Biochemist: The site on this bacterial plasmid stabilization protein mixes small and branched hydrocarbon side chains with lysines and carboxylates. How does a minibinder cover the greasy parts while accommodating the charges?

The target sequence is: MKVKIDKSFEKDTKKVKDKKLLAKVADVIEQVQSSENNRGIKNLKKLKGSHNCYRIRVGEYRIGIIIEGEMVEFIRFLPRKNVYDQFP

The starting binder is: QKKEILLKIQKKMFESFAKNIVEDMKEELEKKKGLTEEEKRRLASVKALLQYLFQAKMEEMEEEMKQ

Folding the sequences together gives this model.
Amino acid sequence: MKVKIDKSFEKDTKKVKDKKLLAKVADVIEQVQSSENNRGIKNLKKLKGSHNCYRIRVGEYRIGIIIEGEMVEFIRFLPRKNVYDQFP
Amino acid sequence: QKKEILLKIQKKMFESFAKNIVEDMKEELEKKKGLTEEEKRRLASVKALLQYLFQAKMEEMEEEMKQ
């Protein structure tokens, strides 16, 4: 699938200094790019009430994404407690 | 050494992943009429972010190979 990186995802990610967590984020981006469809994306969950919004679990964090066809937009990278309030 | 060769291969793979993502984003933006200066800065910023993330992954792999 094609990957698009939003400015908000970049800002969220720059606040994180945990190298092991950042390495996991790198793994997610690579896995999504290598996946043919949503079924190939691990730890994926659709978010209720939002158009094509999903989250990917990464430790205590969540990656908020939008999926349209073969395009995956990385929007937010937030602690799990914040993702339902701040994403989209 | 064999470890150093594997790390070099992984580094090239990560650089290729970053390049492909930036190229795909560039293609999307160019469908209009070339790139604005803001769009060029955005692509450079995304490339820098991806390199930062993949460097963190490379460091983790190097640490695992010590064990």
């Amino acid at each position: 699938m094609k990957v698009k990186i939003d400015k908000s995802f970049e800002k969220d990610t720059k606040k994180v200094k945990d190298k092991k967590l950042l390495a996991k984020v790198a793994d997610v981006i690579e896995q999504v790019q290598s996946s043919e469809n949503n079924r190939g994306i691990k730890n994926l969950k659709k978010l209720k009430g939002s158009h094509n919004c999903y989250r990917i679990r990464v430790g205590e964090y969540r990656i908020g994404i939008i999926i349209e066809g073969e395009m995956v937009e990385f929007i937010r990278f937030l602690p799990r407690k914040n993702v339902y309030d701040q994403f989209p | 050494q064999k470890k150093e060769i594997l790390l070099k291969i992984q580094k090239k793979m990560f650089e290729s992943f970053a390049k492909n993502i930036v190229e795909d984003m560039k293609e999307e933006l160019e469908k209009k009429k070339g790139l604005t200066e803001e769009e060029k800065r955005r692509l450079a910023s995304v490339k820098a972010l991806l390199q930062y993330l993949f460097q963190a992954k490379m460091e983790e792999m190097e640490e695992e190979m010590k064990q």

Structural biologist: It lays two helices across the site. The first runs past target Glu30, Gln33 and the strand from Lys2 to Ile5, while the second reaches from that strand over the target helices bearing Glu10, Thr13, Leu22 and Ala26. Every structure and binding outcome here comes from computation, not experiment.

Biochemist: Take each candidate against the parent sequence, meaning the best binder so far. What does Met25Val do in the first helix?

Structural biologist: Computed binding goes down. Met25 lies against target Lys4 and Ile5, whereas valine only grazes Val3. Binder Leu50 and Phe54 also lose their contacts with target Ile29 and Ala26. Valine is probably too short to reach across to the strand.

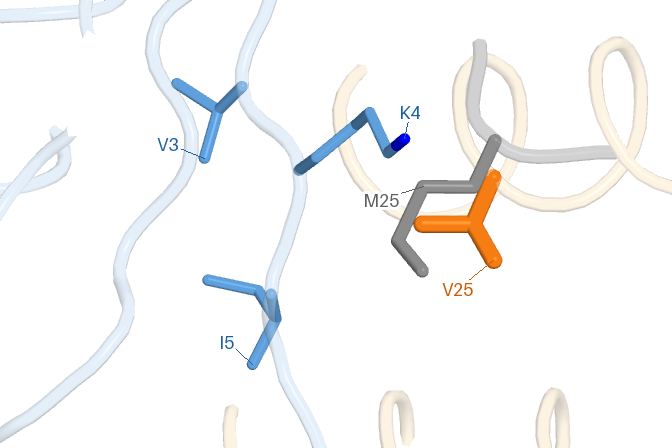
Met25Val beside target Val3, Lys4 and Ile5, with the old side chain gray, the new one orange and target residues blue. These views use one predicted model apiece and draw its polar contacts as dashes; the text counts only contacts that most of the models share.

Biochemist: And Tyr52Met, in the second helix?

Structural biologist: It is predicted to be neutral, so tyrosine stays. Either side chain rests against target Leu22, suggesting that this contact needs no aromatic ring.

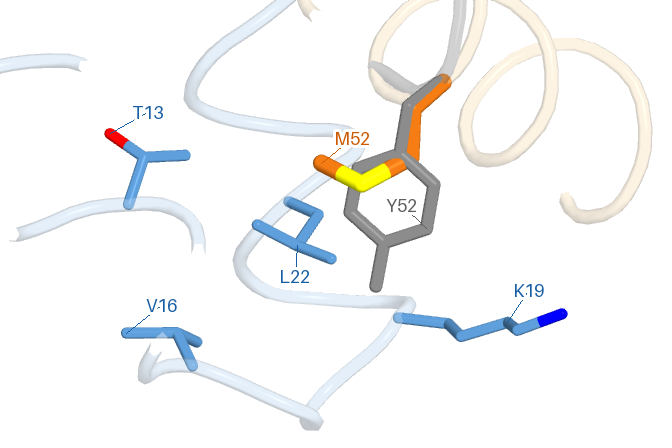
Tyr52Met with target Thr13, Val16, Lys19 and Leu22.

Biochemist: What about reversing a charge with Lys57Glu?

Structural biologist: That is predicted to be strongly deleterious. Lys57, on the second helix, touches target Ala23 and forms a salt bridge with Asp27. The candidate cannot be placed reliably on the target, but a likely cause is that glutamate turns the attraction to Asp27 into repulsion.

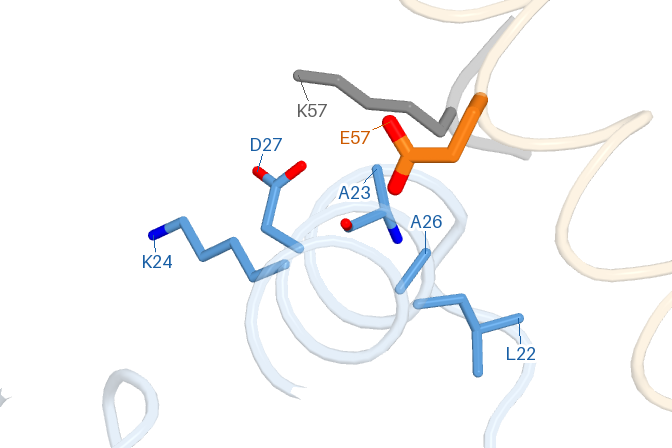
Lys57Glu laid onto the parent's pose, near target Ala23, Ala26 and Asp27.

Biochemist: How does Phe17Ile fare?

Structural biologist: It ranks higher and becomes the parent sequence. From the first helix, isoleucine meets target Glu30 and Gln33 just as phenylalanine does, while binder Ile21 loses contact with Gln33. A smaller aliphatic group may fit more easily here, but the contacts do not explain the gain.

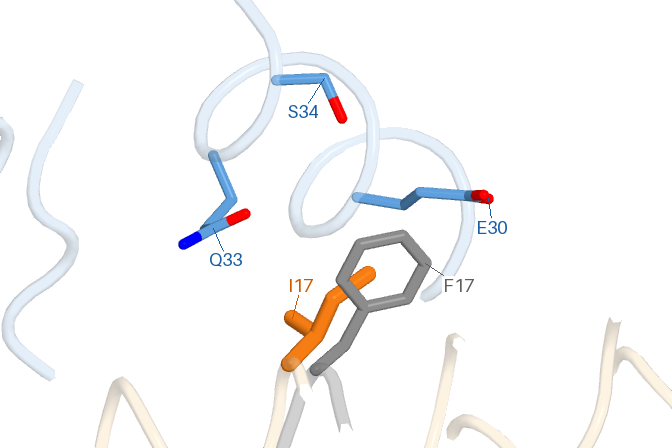
Phe17Ile with target Glu30, Gln33 and Ser34.

Biochemist: What happens with Ile17Phe/Leu49Phe/Glu60Lys?

Structural biologist: The predicted effect is negative. In the second helix, Phe49 adds target Ile5 and Phe9 to leucine's contacts with Glu10 and Thr13, and position 60 still touches target Ala23. Phe17 reaches target Ile29, but binder Leu50 loses it. Along the target strand, binder Met25 leaves Ile5 and binder Glu28 loses its salt bridge to Lys4. Undoing the helpful isoleucine may contribute, though the blame cannot be apportioned.

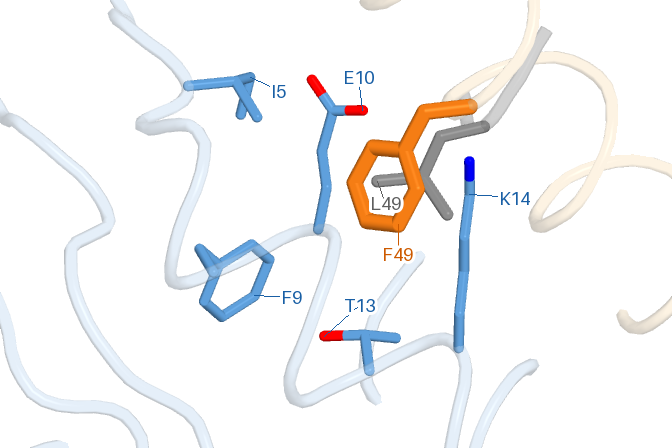
Leu49Phe with target Ile5, Phe9, Glu10 and Thr13.

Biochemist: And Leu53Glu?

Structural biologist: Computed binding goes down sharply. Leu53 sits in the middle of the second helix's binding face, against target Thr13, Leu22 and Val25. No dependable arrangement emerges with glutamate, presumably because stripping water from a carboxylate is costly on such a nonpolar patch.

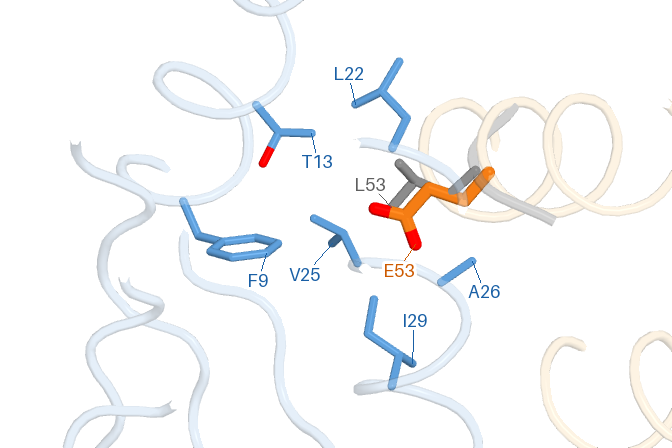
Leu53Glu laid onto the parent's pose, among target Thr13, Leu22, Val25 and Ile29.

Biochemist: Next door, what does Phe54Trp do?

Structural biologist: It ranks lower. Tryptophan keeps phenylalanine's contact with target Ala26 and adds Ile29, and binder Glu38 gains a salt bridge to target Lys7. Those additions leave the decline unexplained, a reminder that touching more of the target need not improve a design.

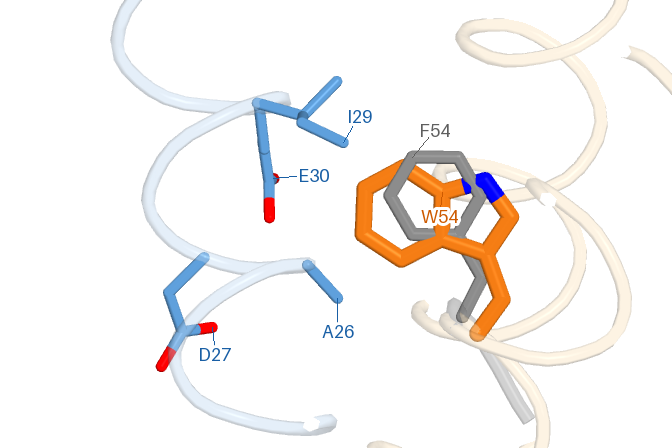
Phe54Trp with target Ala26, Asp27, Ile29 and Glu30.

Biochemist: How about Ile21Gln/Leu53Trp/Phe54Tyr?

Structural biologist: The combination is predicted to be very harmful. In the parent, Ile21 covers target Val3, Leu53 occupies the patch around target Val25, and Phe54 covers target Ala26. The candidate has no trustworthy placement. Tryptophan could crowd the patch, and the other mutations add polarity at hydrophobic contacts, but none can be singled out.

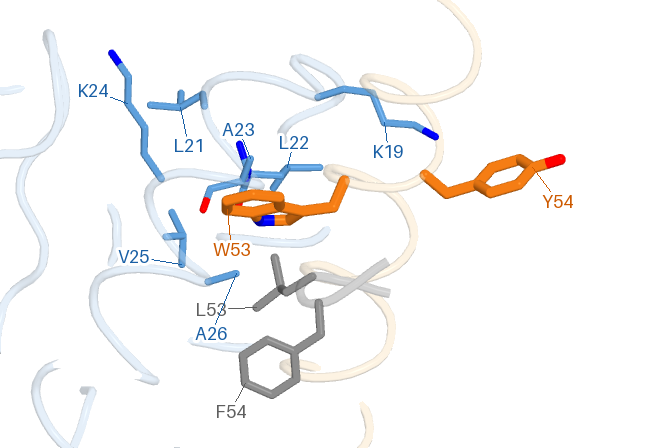
Leu53Trp/Phe54Tyr laid onto the parent's pose, near target Leu22, Val25 and Ala26.

Biochemist: What comes of Gln10Lys/Phe14Asn/Ser45Arg?

Structural biologist: The ranking is about level, and the parent stays. Hydrogen bonds become salt bridges, from Lys10 to target Glu30 and from Arg45 to target Glu10, while Asn14 gives up phenylalanine's faint touch on Glu30. Arg45 also approaches the like charge of target Lys14. That may offset any benefit, and exposed salt bridges often add little anyway.

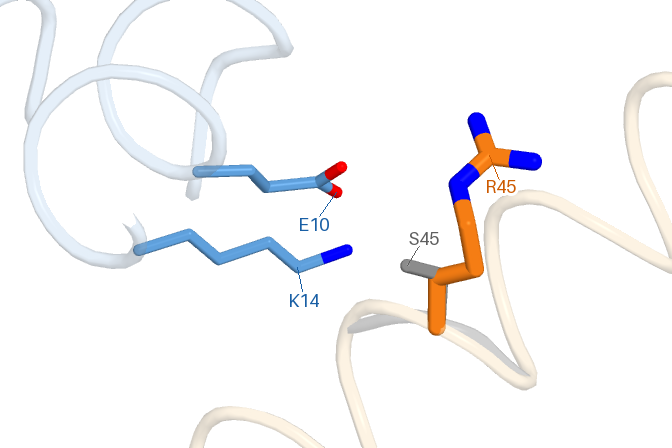
Ser45Arg with target Glu10 and Lys14.

Biochemist: Leu53Ile only moves a methyl group. What is the result?

Structural biologist: It is predicted to be beneficial and is carried forward. Isoleucine keeps target Thr13 and Val25, trading Leu22 for Ala26 and Ile29. Nearby, binder Phe54 takes over Leu50's contact with Ile29, and binder Tyr52 gains a hydrogen bond to the backbone of target Val16. Branching closer to the main chain seems to match this patch better.

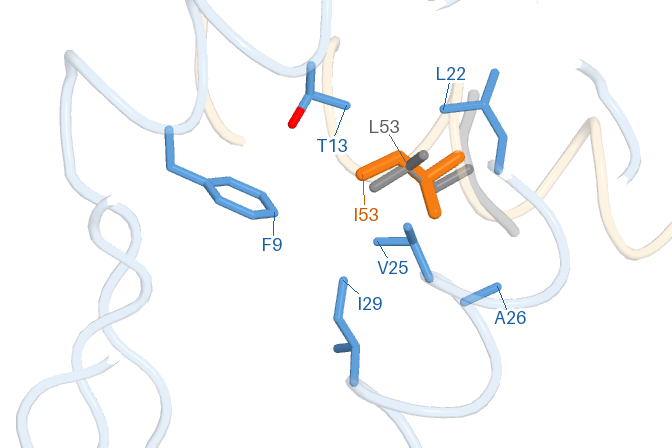
Leu53Ile with target Thr13, Leu22, Val25, Ala26 and Ile29.

Biochemist: And Met13Lys/Lys33Gly/Leu49Asn?

Structural biologist: Computed binding goes up, and all three mutations enter the parent sequence. Leu49 lies against target Phe9, Glu10 and Thr13; asparagine drops Phe9, keeps Glu10 and hydrogen bonds to Thr13. Binder Leu50 also picks up target Ile5. In the first helix, position 13 only brushes target Glu30 either way, and loop position 33 has no lasting contact. Pairing an amide with threonine is an appealing explanation, but Asn49 is not examined alone.

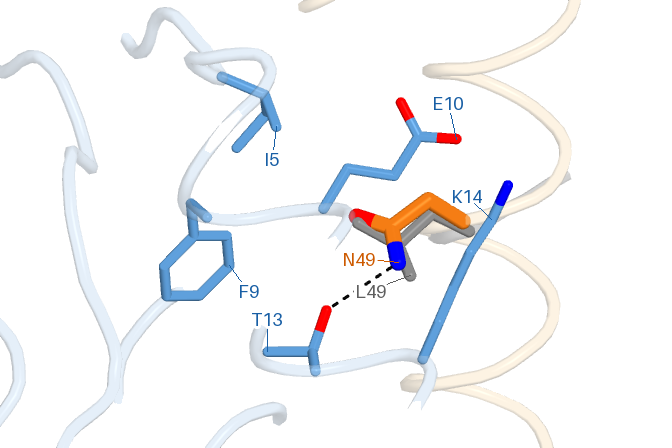
Leu49Asn with target Ile5, Phe9, Glu10 and Thr13.

Biochemist: What does Gln1Met do?

Structural biologist: It is predicted to be harmless, but is not adopted. Neither residue engages the target from the binder's amino terminus.

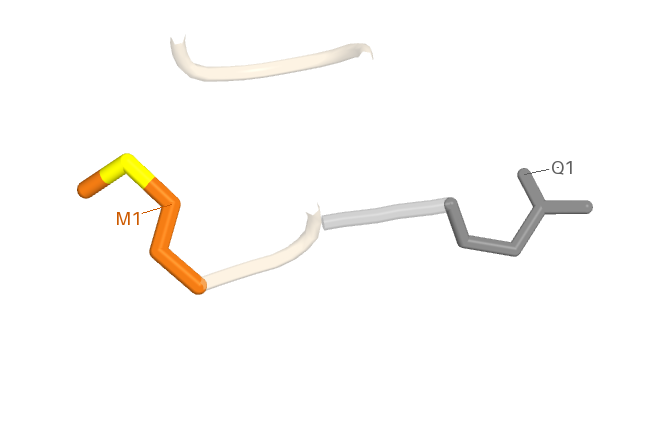
Gln1Met, with the old binder laid onto the new pose and no target residue near enough to draw.

Biochemist: How does Tyr52Met behave in this newer parent?

Structural biologist: Again the prediction is neutral, and tyrosine remains. Methionine forfeits the hydrogen bond to the target's Val16 backbone, but keeps Leu22 and adds Thr13. Either the hydrogen bond is worth little or the new packing makes up for it.

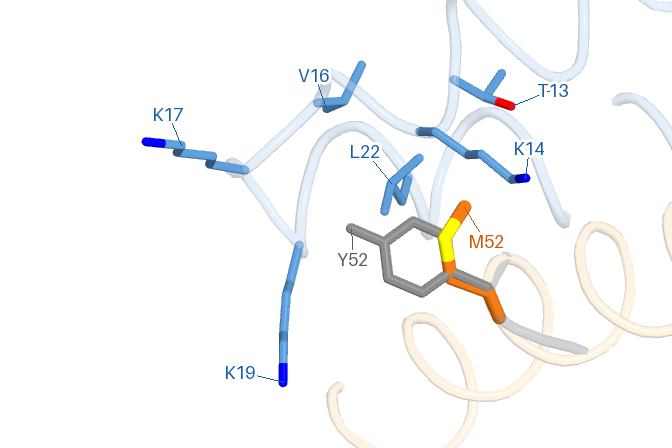
Tyr52Met with target Thr13, Val16, Lys17 and Leu22.

Biochemist: What about Asn20Lys/Arg42Ser/Val46Ala?

Structural biologist: Computed binding hardly moves, so the parent stands. Early in the second helix, Arg42 hydrogen bonds to the backbone of target Ile5 and Asp6, leans on Lys7 and pairs with Glu10; serine merely skims Lys7 and Glu10. Ala46 replaces valine's contact with Ile5 by a backbone hydrogen bond to Glu10, and position 20 stays at the fringe of target Gln33. Arginine's elaborate network appears dispensable, at least alongside these mutations.

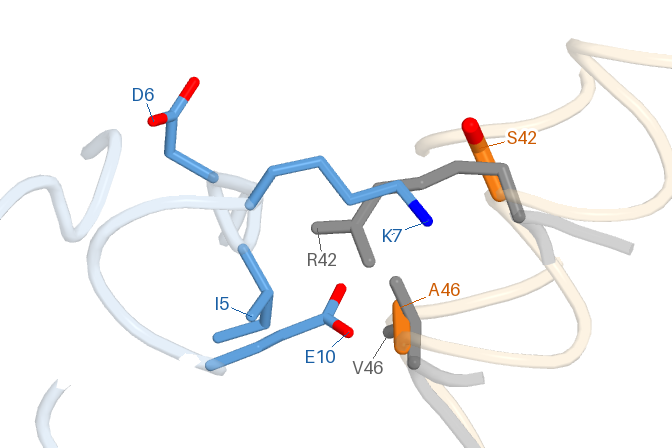
Arg42Ser/Val46Ala with target Ile5, Asp6, Lys7 and Glu10.

Biochemist: And removing a charge with Glu59Ala?

Structural biologist: The predicted effect is negligible, and it is not kept. Late in the second helix, Glu59 has only a glancing contact with target Lys19 in this parent, so alanine probably has little to lose.

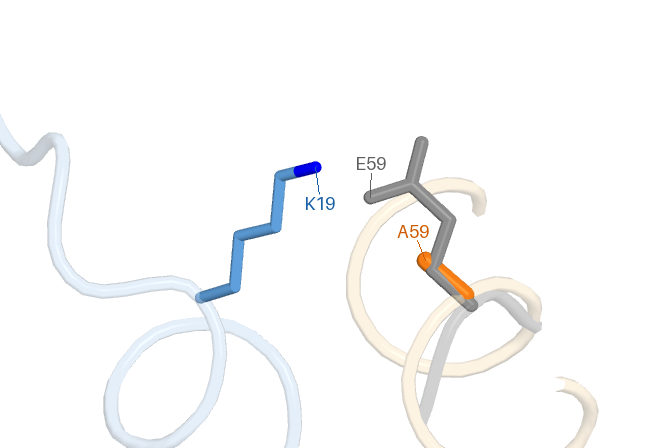
Glu59Ala with target Lys19.

Biochemist: What happens with Ile53Ser?

Structural biologist: This candidate ranks far lower. Isoleucine's contacts with target Thr13, Val25, Ala26 and Ile29 vanish, leaving serine faintly touching Lys14. Binder Lys57 and Glu60 also lose target Ala26 and Ala23, respectively. A small polar group apparently cannot fill the patch that seats this helix.

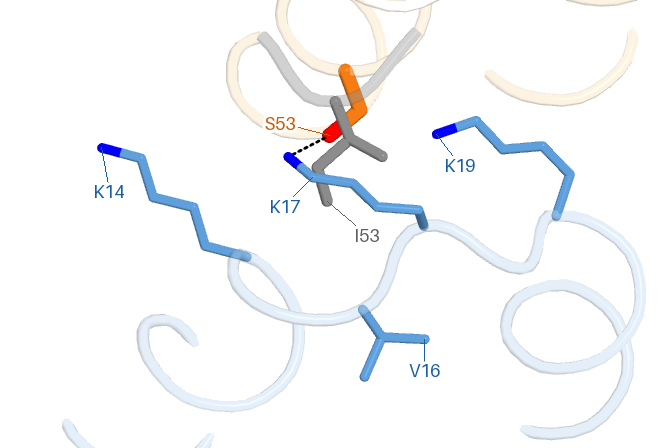
Ile53Ser, with the old binder laid onto the new pose, near target Lys14, Val16, Lys17 and Lys19.

Biochemist: How does Asn20Gln/Lys31Gly/Glu59Asp compare?

Structural biologist: It ranks alongside the parent, which is retained. Asp59 turns a marginal contact with target Lys19 into a salt bridge. In the first helix, Gln20 still just grazes target Gln33, and position 31 has no persistent partner. Taken with the alanine result, this suggests that pairing with Lys19 matters little.

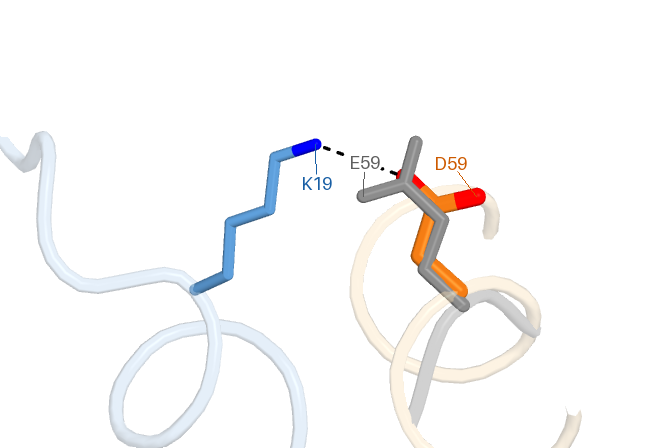
Glu59Asp with target Lys19.

Biochemist: And Gln51Ser?

Structural biologist: It is predicted to be neutral and is left out. Although position 51 lies in the second helix, neither side chain makes a sustained contact with the target.

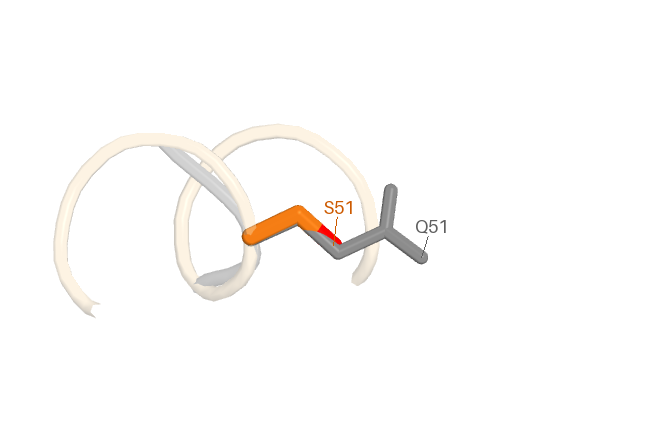
Gln51Ser, with no target residue near enough to draw.

Biochemist: What does Val46Ala do by itself?

Structural biologist: Computed binding is essentially unchanged, so valine stays. Alanine lets go of target Ile5 and only brushes Glu10. Binder Met25 and Leu50 also cover Ile5 in the parent, which may make valine's share redundant.

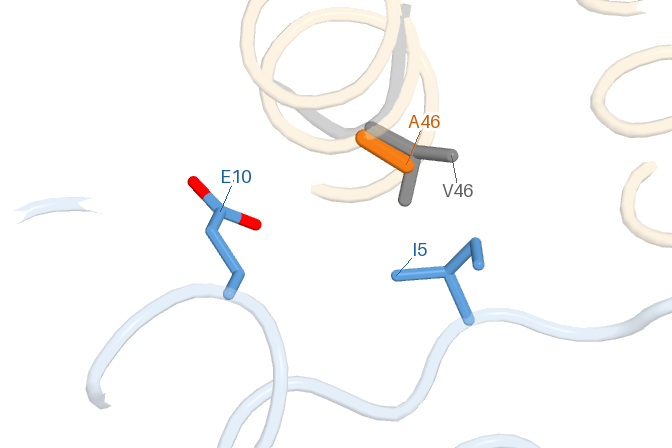
Val46Ala with target Ile5 and Glu10.

Biochemist: Which design comes out best overall?

Structural biologist: The one carrying Met13Lys/Phe17Ile/Lys33Gly/Leu49Asn/Leu53Ile. It ranks far higher than the starting binder, and its interface is predicted with confidence.

Its sequence is: QKKEILLKIQKKKFESIAKNIVEDMKEELEKKGGLTEEEKRRLASVKANLQYIFQAKMEEMEEEMKQ

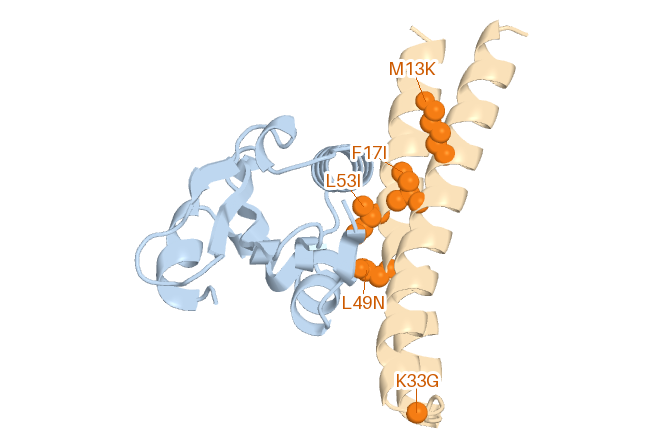
The whole final complex, with the target pale blue, the binder pale orange and side chains that differ from the start as orange spheres.

Biochemist: So what does this target want from a binder?

Structural biologist: The predictions favor a medium-sized aliphatic side chain at binder position 53, isoleucine over leucine, against target Thr13, Val25, Ala26 and Ile29. Around it they favor phenylalanine over tryptophan at 54, and lysine at 57 opposite target Asp27. On the first helix, they prefer methionine's reach at 25, toward target Lys4 and Ile5, and isoleucine over phenylalanine at 17. Asparagine at 49, hydrogen bonded to target Thr13, is favored in company with binder Lys13 and Gly33.

Binder positions 42, 45, 46, 52 and 59 tolerate the substitutions examined, and candidates with extra peripheral salt bridges show no predicted gain. The predictions argue against shortening Met25 to valine or enlarging Phe54 to tryptophan, and most strongly against an acidic or small polar residue at 53 or a carboxylate facing target Asp27.